The target is a bacterial DUF3088 domain-containing protein.

Target sequence: MAAKDRLFVLDIDYADPAFAPRRFYCKDSVTVEGLLALFPERAGHIELVRVPWPRPRAAVVEALGEANQNLPALAFAEGGFANDIEAVLAALHTRHGFPERHP

Starting nanobody, numbered sequentially rather than by an antibody scheme: QVQLQESGGGLVQPGGSLRLSCAASGSDFSRAMVGWYRQPPGKQREWVATIFSERVFTYADSVKGRFAISRDNAKNTVYLQMNDLKPEDTAVYYCNAVRLGEQSWGQGTQVTVSS

Predicted starting complex, target first:
Amino acid sequence: MAAKDRLFVLDIDYADPAFAPRRFYCKDSVTVEGLLALFPERAGHIELVRVPWPRPRAAVVEALGEANQNLPALAFAEGGFANDIEAVLAALHTRHGFPERHP
Amino acid sequence: QVQLQESGGGLVQPGGSLRLSCAASGSDFSRAMVGWYRQPPGKQREWVATIFSERVFTYADSVKGRFAISRDNAKNTVYLQMNDLKPEDTAVYYCNAVRLGEQSWGQGTQVTVSS
Repeated sequence: MAAKDRLFVLDIDYADPAFAPRRFYCKDSVTVEGLLALFPERAGHIELVRVPWPRPRAAVVEALGEANQNLPALAFAEGGFANDIEAVLAALHTRHGFPERHP
Repeated sequence: QVQLQESGGGLVQPGGSLRLSCAASGSDFSRAMVGWYRQPPGKQREWVATIFSERVFTYADSVKGRFAISRDNAKNTVYLQMNDLKPEDTAVYYCNAVRLGEQSWGQGTQVTVSS
């Protein structure tokens, strides 16, 4: 079975001890997870991995290295990754057929 | 189907530079995600760099600061500028294009950095 691309996102609704008791979401993680939710046939080709906010983000470190923990990130089955939101959205479009973000 | 042809490889001294080209024929290359990969002697293929647009690209940690990926959509070509070359950069370099969910690979170009 061929390996899938893996999409790492921050869990929705997390705390940051510096801002207790406030709760947050990552705007970019919500955006990409929203695309997966709205296009389930396309999403079926991607392994979604939800990651707790605190660093170190072990699953991300193992896959992309300690220097590359910014999320969301898309790890390609053939090697390489995108972890800038513009690159992630572009890769979702070109690799998996999701619509482009309206400019 | 996009067809890809790499060029620009050769023999170079350590510390030298080369520019690789990945030229495409066929459909709209400007909308493709293009990556460079390399296969060192006796090792598995490894990722080098990917370009998503003229201004959006990523690099493997081992080449950051030394290699630069760019594209010229008018020429349907992606470049890899390789500076400060080291013996460990010796490999066959391949380009890969992904568009509409389909991948195309070039035939490869040999880069040899003599020790």

All structures and binding outcomes described here were computed, not measured.

The first design, p.Val34Ile + p.Gln103His, ranked lower than the starting nanobody, which served as the reference. In CDR1, neither residue at position 34 made steady contact. In CDR3, Gln103 had hydrogen-bonded to target Glu78, whereas histidine only grazed target Glu78 and Arg95. The lost bond was a plausible cause, although the swaps were not separated.

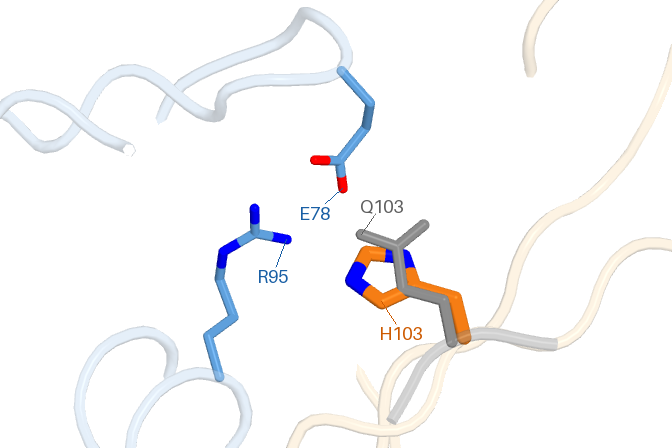
The p.Gln103His swap beside target Glu78 and Arg95, with the old side chain gray, the new one orange and target residues blue. These views use one predicted model apiece and draw its polar contacts as dashes; the description keeps to bonds found in a majority of the models.

With p.Met33Phe in CDR1, the nanobody underperformed badly in silico. Methionine had rested against target Phe76, Ala91 and Arg95, but the variant could not be placed reliably. A rigid ring may not have fitted where a flexible chain did.

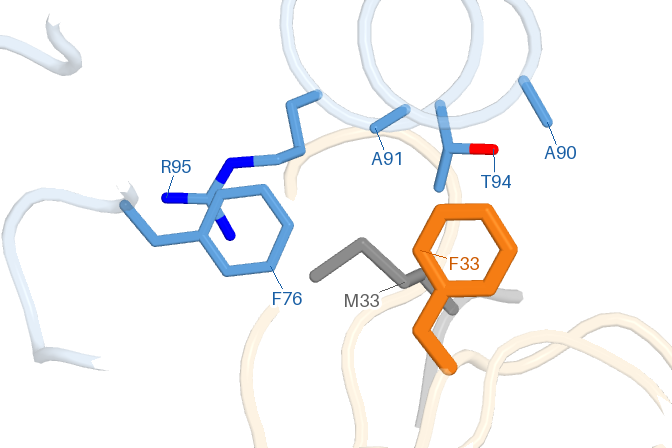
The p.Met33Phe swap with target Phe76, Ala91 and Arg95.

The CDR3 pair p.Leu100Ile + p.Gly101Arg ranked about level with the reference. Isoleucine kept the backbone hydrogen bond to target Thr94. Arginine packed against and hydrogen-bonded to target His45, and its backbone bonded to target Arg95 instead of Thr94. Meanwhile, binder Met33 lost contact with target Ala91, so gains and losses may have cancelled.

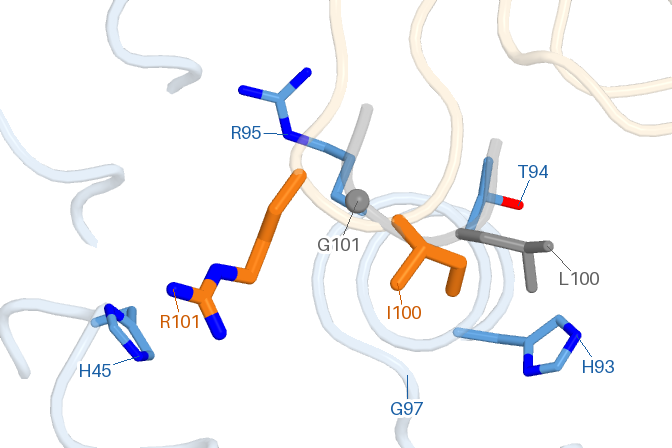
The p.Leu100Ile + p.Gly101Arg swaps near target His45, Thr94 and Arg95.

At the same positions, p.Leu100Asp + p.Gly101Pro left predicted affinity essentially unchanged. Aspartate preserved the backbone bond to target Thr94 and added packing against target Arg95 and His96. Proline, which has no amide hydrogen, lost glycine's backbone bond, and binder Gln103 lost its bond to target Glu78. The added packing perhaps compensated.

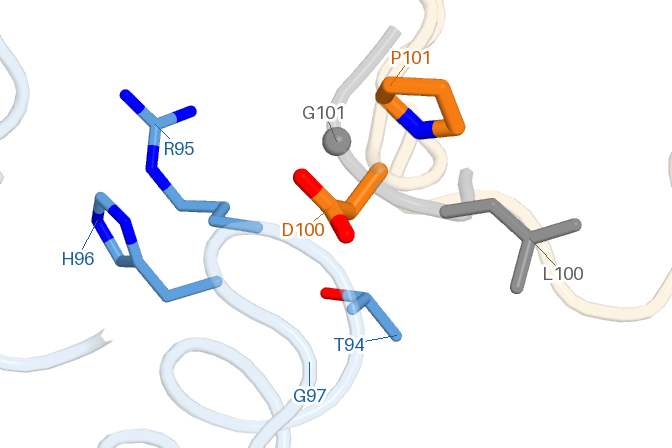
The p.Leu100Asp + p.Gly101Pro swaps beside target Thr94, Arg95 and His96.

The design p.Thr50Arg + p.Gln103Asn ranked far lower. Thr50 in CDR2 had brushed target Phe76, and binder Gln103 had bonded to target Glu78, but the variant yielded no trustworthy binding arrangement. Crowding by the long, charged arginine or the shorter reach of asparagine could have contributed.

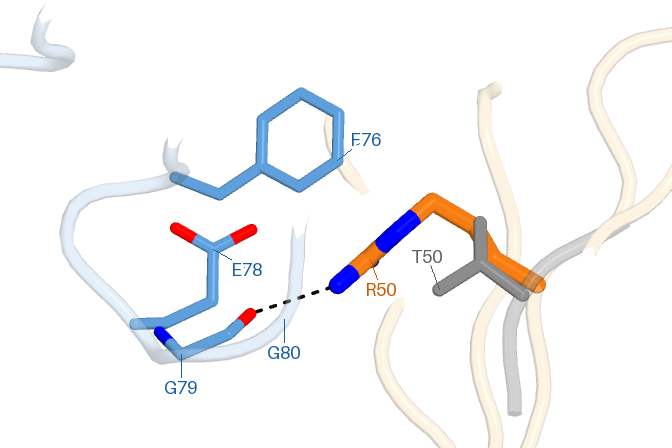
The p.Thr50Arg swap with target Phe76, Glu78, Gly79 and Gly80.

Introducing p.Met33Glu + p.Gln103Glu made little difference in silico. Binder Glu33 formed a salt bridge with target Arg95, giving up methionine's contacts with target Phe76 and Ala91. Position 103 lost its hydrogen bond, and both new carboxylates lay near target Glu78, where repulsion may have offset the bridge.

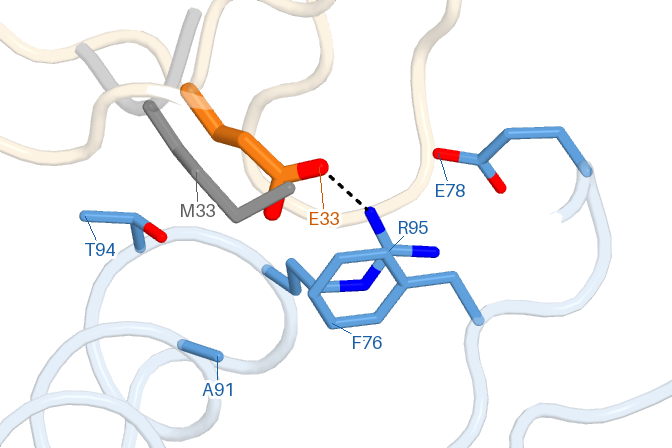
The p.Met33Glu swap among target Phe76, Glu78 and Arg95.

The CDR2 swap p.Phe52Lys was expected to reduce affinity sharply. Phenylalanine had covered a nonpolar patch formed by target Phe76, Ala82, Ala87 and Ala91. With lysine, the modelled placement became unreliable, consistent with the cost of burying a charge on such a surface.

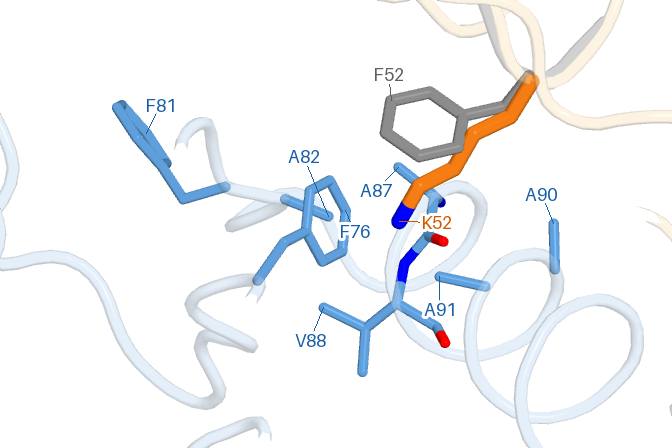
The p.Phe52Lys variant laid onto the reference's pose, near target Phe76, Ala82, Ala87 and Ala91.

Further along CDR2, p.Val56Tyr performed much like the reference in silico. Valine had touched target Glu86 and Ala87, while tyrosine lay against target Asp84 and Glu86. The site apparently accepted a larger side chain without rewarding it.

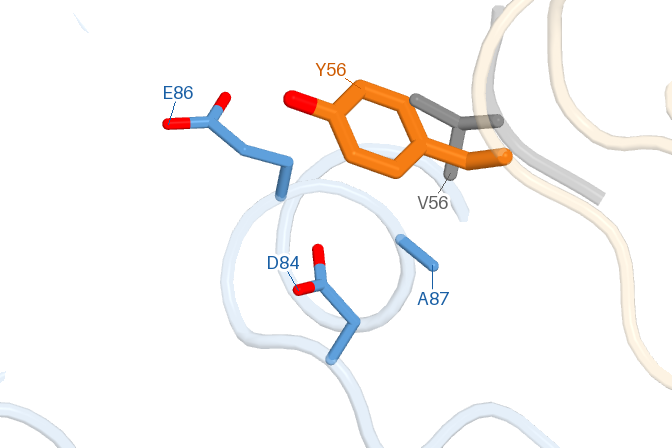
The p.Val56Tyr swap beside target Asp84, Glu86 and Ala87.

After p.Thr50Ile, the ranking scarcely moved. The nonpolar isoleucine turned a glancing contact into packing against target Phe76 and Gly80. However, binder Arg31 lost its salt bridge to target Glu100, and binder Met33 parted from target Ala91, possibly cancelling the local gain.

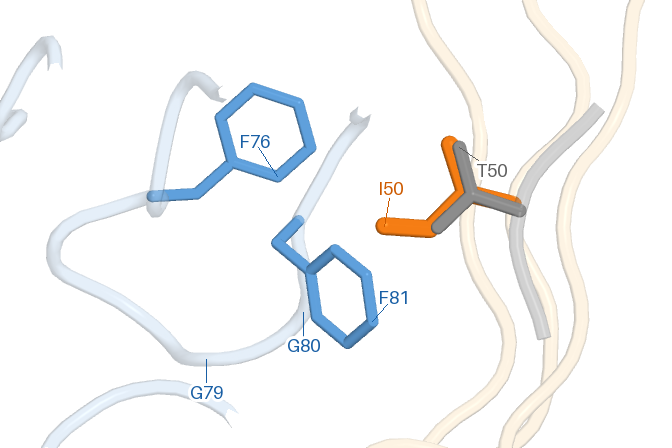
The p.Thr50Ile swap with target Phe76 and Gly80.

The design p.Met33Glu + p.Glu54Val outperformed the starting nanobody in silico and became the reference. Binder Glu33 again paired with target Arg95 despite the nearby target Glu78, while position 54 in CDR2 made no steady contact before or after. Binder Thr50 and Thr58 gained packing, Arg31 lost its salt bridge, and the Gly101 backbone switched from target Thr94 to Arg95. Unlike the earlier Glu33 design, this one kept Gln103 and removed a negative charge at position 54, and either difference could have mattered.

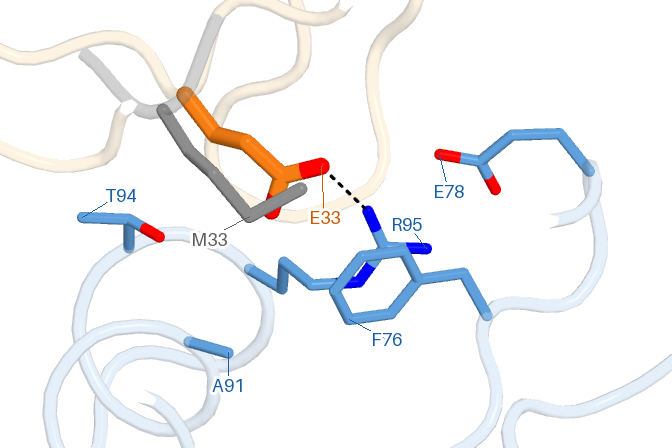
The p.Met33Glu swap near target Glu78, Thr94 and Arg95.

On that background, p.Val98Asp + p.Gly101Tyr in CDR3 ranked far lower. Aspartate replaced valine's packing against target Arg95 with a salt bridge, and tyrosine traded a backbone bond to that arginine for contacts with target His45 and His96. Binder Asp98 also joined Glu33 close to target Glu78, so clustered negative charge was a possible cause, although tyrosine could not be excluded.

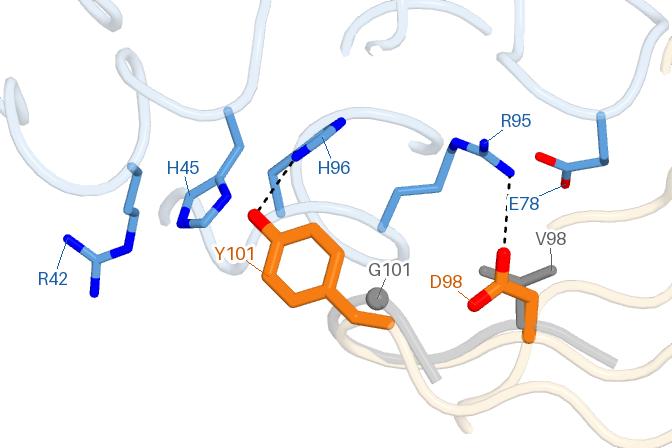
The p.Val98Asp + p.Gly101Tyr swaps with target His45, Arg95 and His96.

Another CDR3 pair, p.Arg99Ala + p.Gly101Asn, was expected to reduce affinity. Position 99 remained only marginally in contact. Asparagine kept the backbone bond to target Arg95, leaned on target His45 and hydrogen-bonded to target His96, while binder Arg31 regained its salt bridge. These gains did not explain the decline.

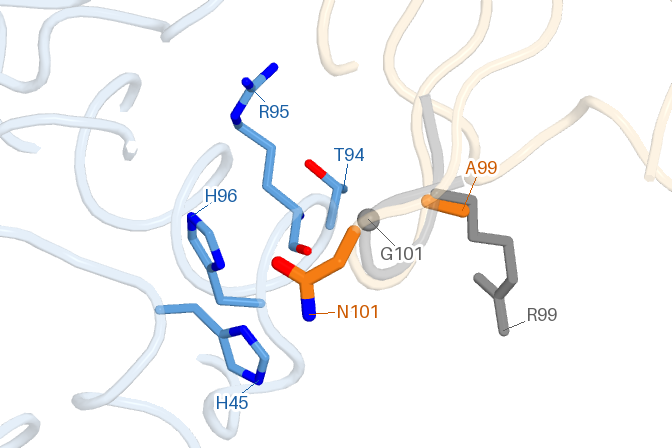
The p.Arg99Ala + p.Gly101Asn swaps near target His45, Thr94, Arg95 and His96.

Combining p.Arg31Gln + p.Asn96Lys roughly tied with the reference. Position 31 in CDR1 stayed peripheral, while Lys96 in CDR3 formed a salt bridge with target Glu78, which asparagine had hardly reached. The lysine also approached the positive target Arg95, and binder Gln103 lost its bond to target Glu78, perhaps erasing the benefit.

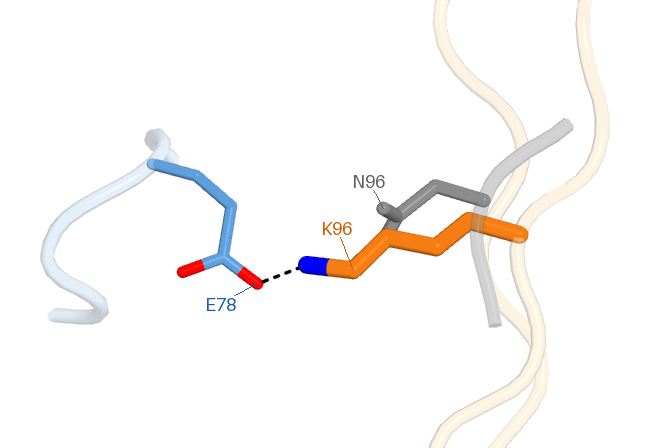
The p.Asn96Lys swap beside target Glu78.

The single swap p.Phe52Val underperformed in silico. Valine retained the contacts that the reference's phenylalanine made with target Ala90 and Ala91, but fell short of target Phe76. Binder Gln103 also lost its hydrogen bond. Nonpolar character alone seemed insufficient without the ring's size and shape.

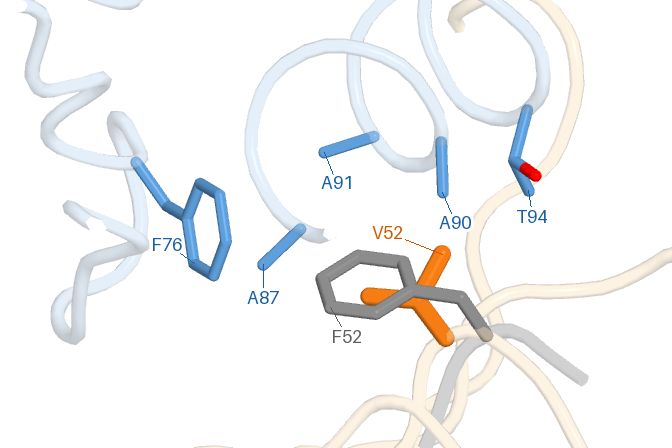
The p.Phe52Val swap with target Phe76, Ala90 and Ala91.

With p.Phe52Pro, affinity was expected to fall steeply. Proline likewise kept the two target alanines and lost target Phe76, and the binder's Gln103 bond again disappeared. A new backbone hydrogen bond to target Thr94 did not compensate, and proline's restricted geometry may also have strained CDR2.

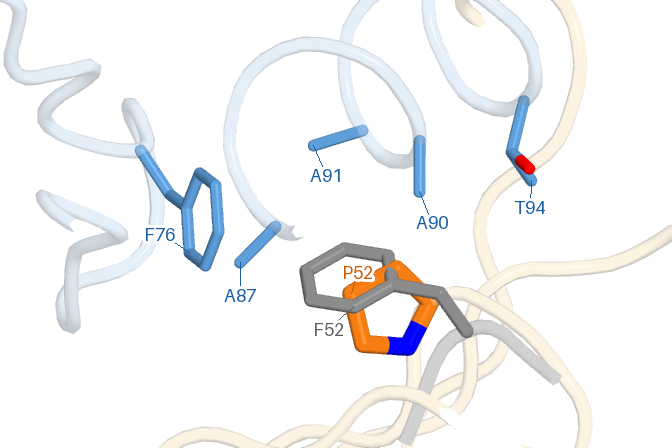
The p.Phe52Pro swap near target Phe76, Ala90, Ala91 and Thr94.

Made alone, p.Gly101Arg ranked higher and was carried into the reference. Arginine preserved glycine's backbone bond to target Arg95 while laying its long side chain against target His45 and His96. This added packing probably supplied the gain. The earlier arginine, tyrosine and asparagine had also reached one or both histidines, but each came with another swap that may have masked any benefit.

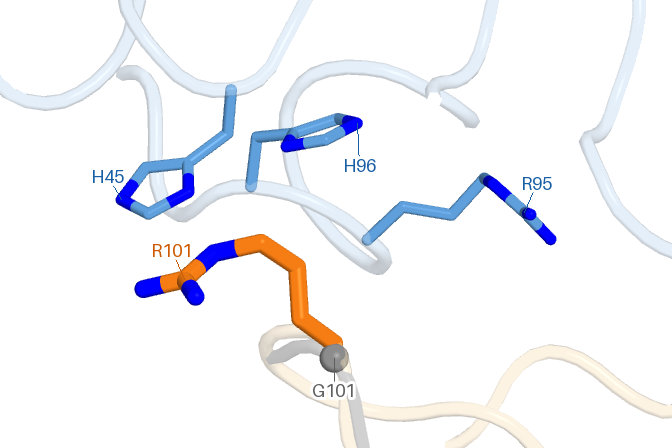
The p.Gly101Arg swap beside target His45, Arg95 and His96.

The design p.Phe52Tyr + p.Leu100Gln underperformed this reference in silico. Tyrosine kept the ring's contacts and added target Ala87, while the glutamine backbone bonded to target Arg95 as well as Thr94. Binder Thr50 lost contact with target Phe76. The contacts offered no clear explanation, though a hydroxyl on a nonpolar patch can be costly to desolvate.

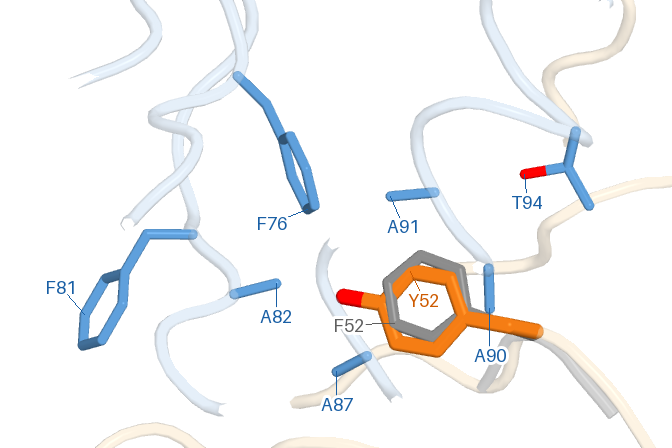
The p.Phe52Tyr swap among target Phe76, Ala87, Ala90 and Ala91.

The pair p.Thr58Ile + p.Arg99Trp was expected to enhance affinity, and both swaps were kept. In CDR2, isoleucine exchanged threonine's hydrogen bond to the target Phe81 backbone for packing against target Phe76 and Ala82. In CDR3, tryptophan settled onto target Thr94, which arginine had only skimmed. Binder Glu33 also engaged target Thr94 and binder Trp105 met target Glu78, although binder Thr50 lost its packing. Broader nonpolar contact plausibly helped, but neither swap could be credited alone.

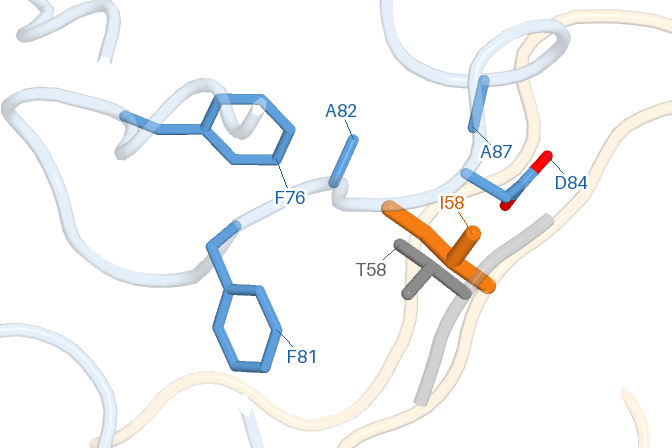
The p.Thr58Ile swap with target Phe76, Phe81 and Ala82.

The best design overall thus carried p.Met33Glu + p.Glu54Val + p.Thr58Ile + p.Arg99Trp + p.Gly101Arg. It ranked far higher than the starting nanobody, and its interface was predicted with confidence.

Final sequence: QVQLQESGGGLVQPGGSLRLSCAASGSDFSRAEVGWYRQPPGKQREWVATIFSVRVFIYADSVKGRFAISRDNAKNTVYLQMNDLKPEDTAVYYCNAVWLREQSWGQGTQVTVSS

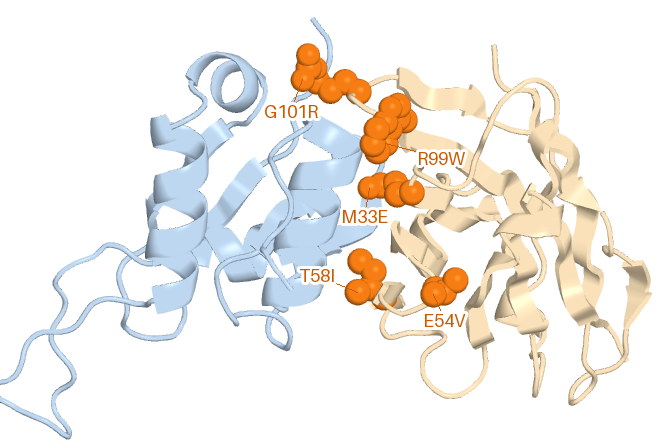
The final complex, with the target pale blue, the binder pale orange and the changed side chains as orange spheres.

Taken together, the predictions favored nonpolar coverage of the target's strand residues and neighboring alanine-rich helix. Binder Phe52 covered target Ala87, Ala90 and Ala91, binder Ile58 covered target Phe76 and Ala82, and the framework's Tyr37 and Trp47, never varied, lay along target residues 78 to 81. Around target Thr94 and Arg95, they favored a binder combining acidic Glu33, nonpolar Val98 and Trp99, and backbone hydrogen bonds from positions 100 and 101. Binder Arg101 extended this contact to the target histidines, while neutral Gln103 bonded to target Glu78.

The predictions argued against phenylalanine at binder position 33 and against small or charged replacements for Phe52. Less certainly, they discouraged arginine at binder position 50 and further acidic residues near target Glu78. Because target Glu78 and Arg95 lay close together, a charge that paired with one also approached the other, and a new salt bridge did not guarantee better predicted binding.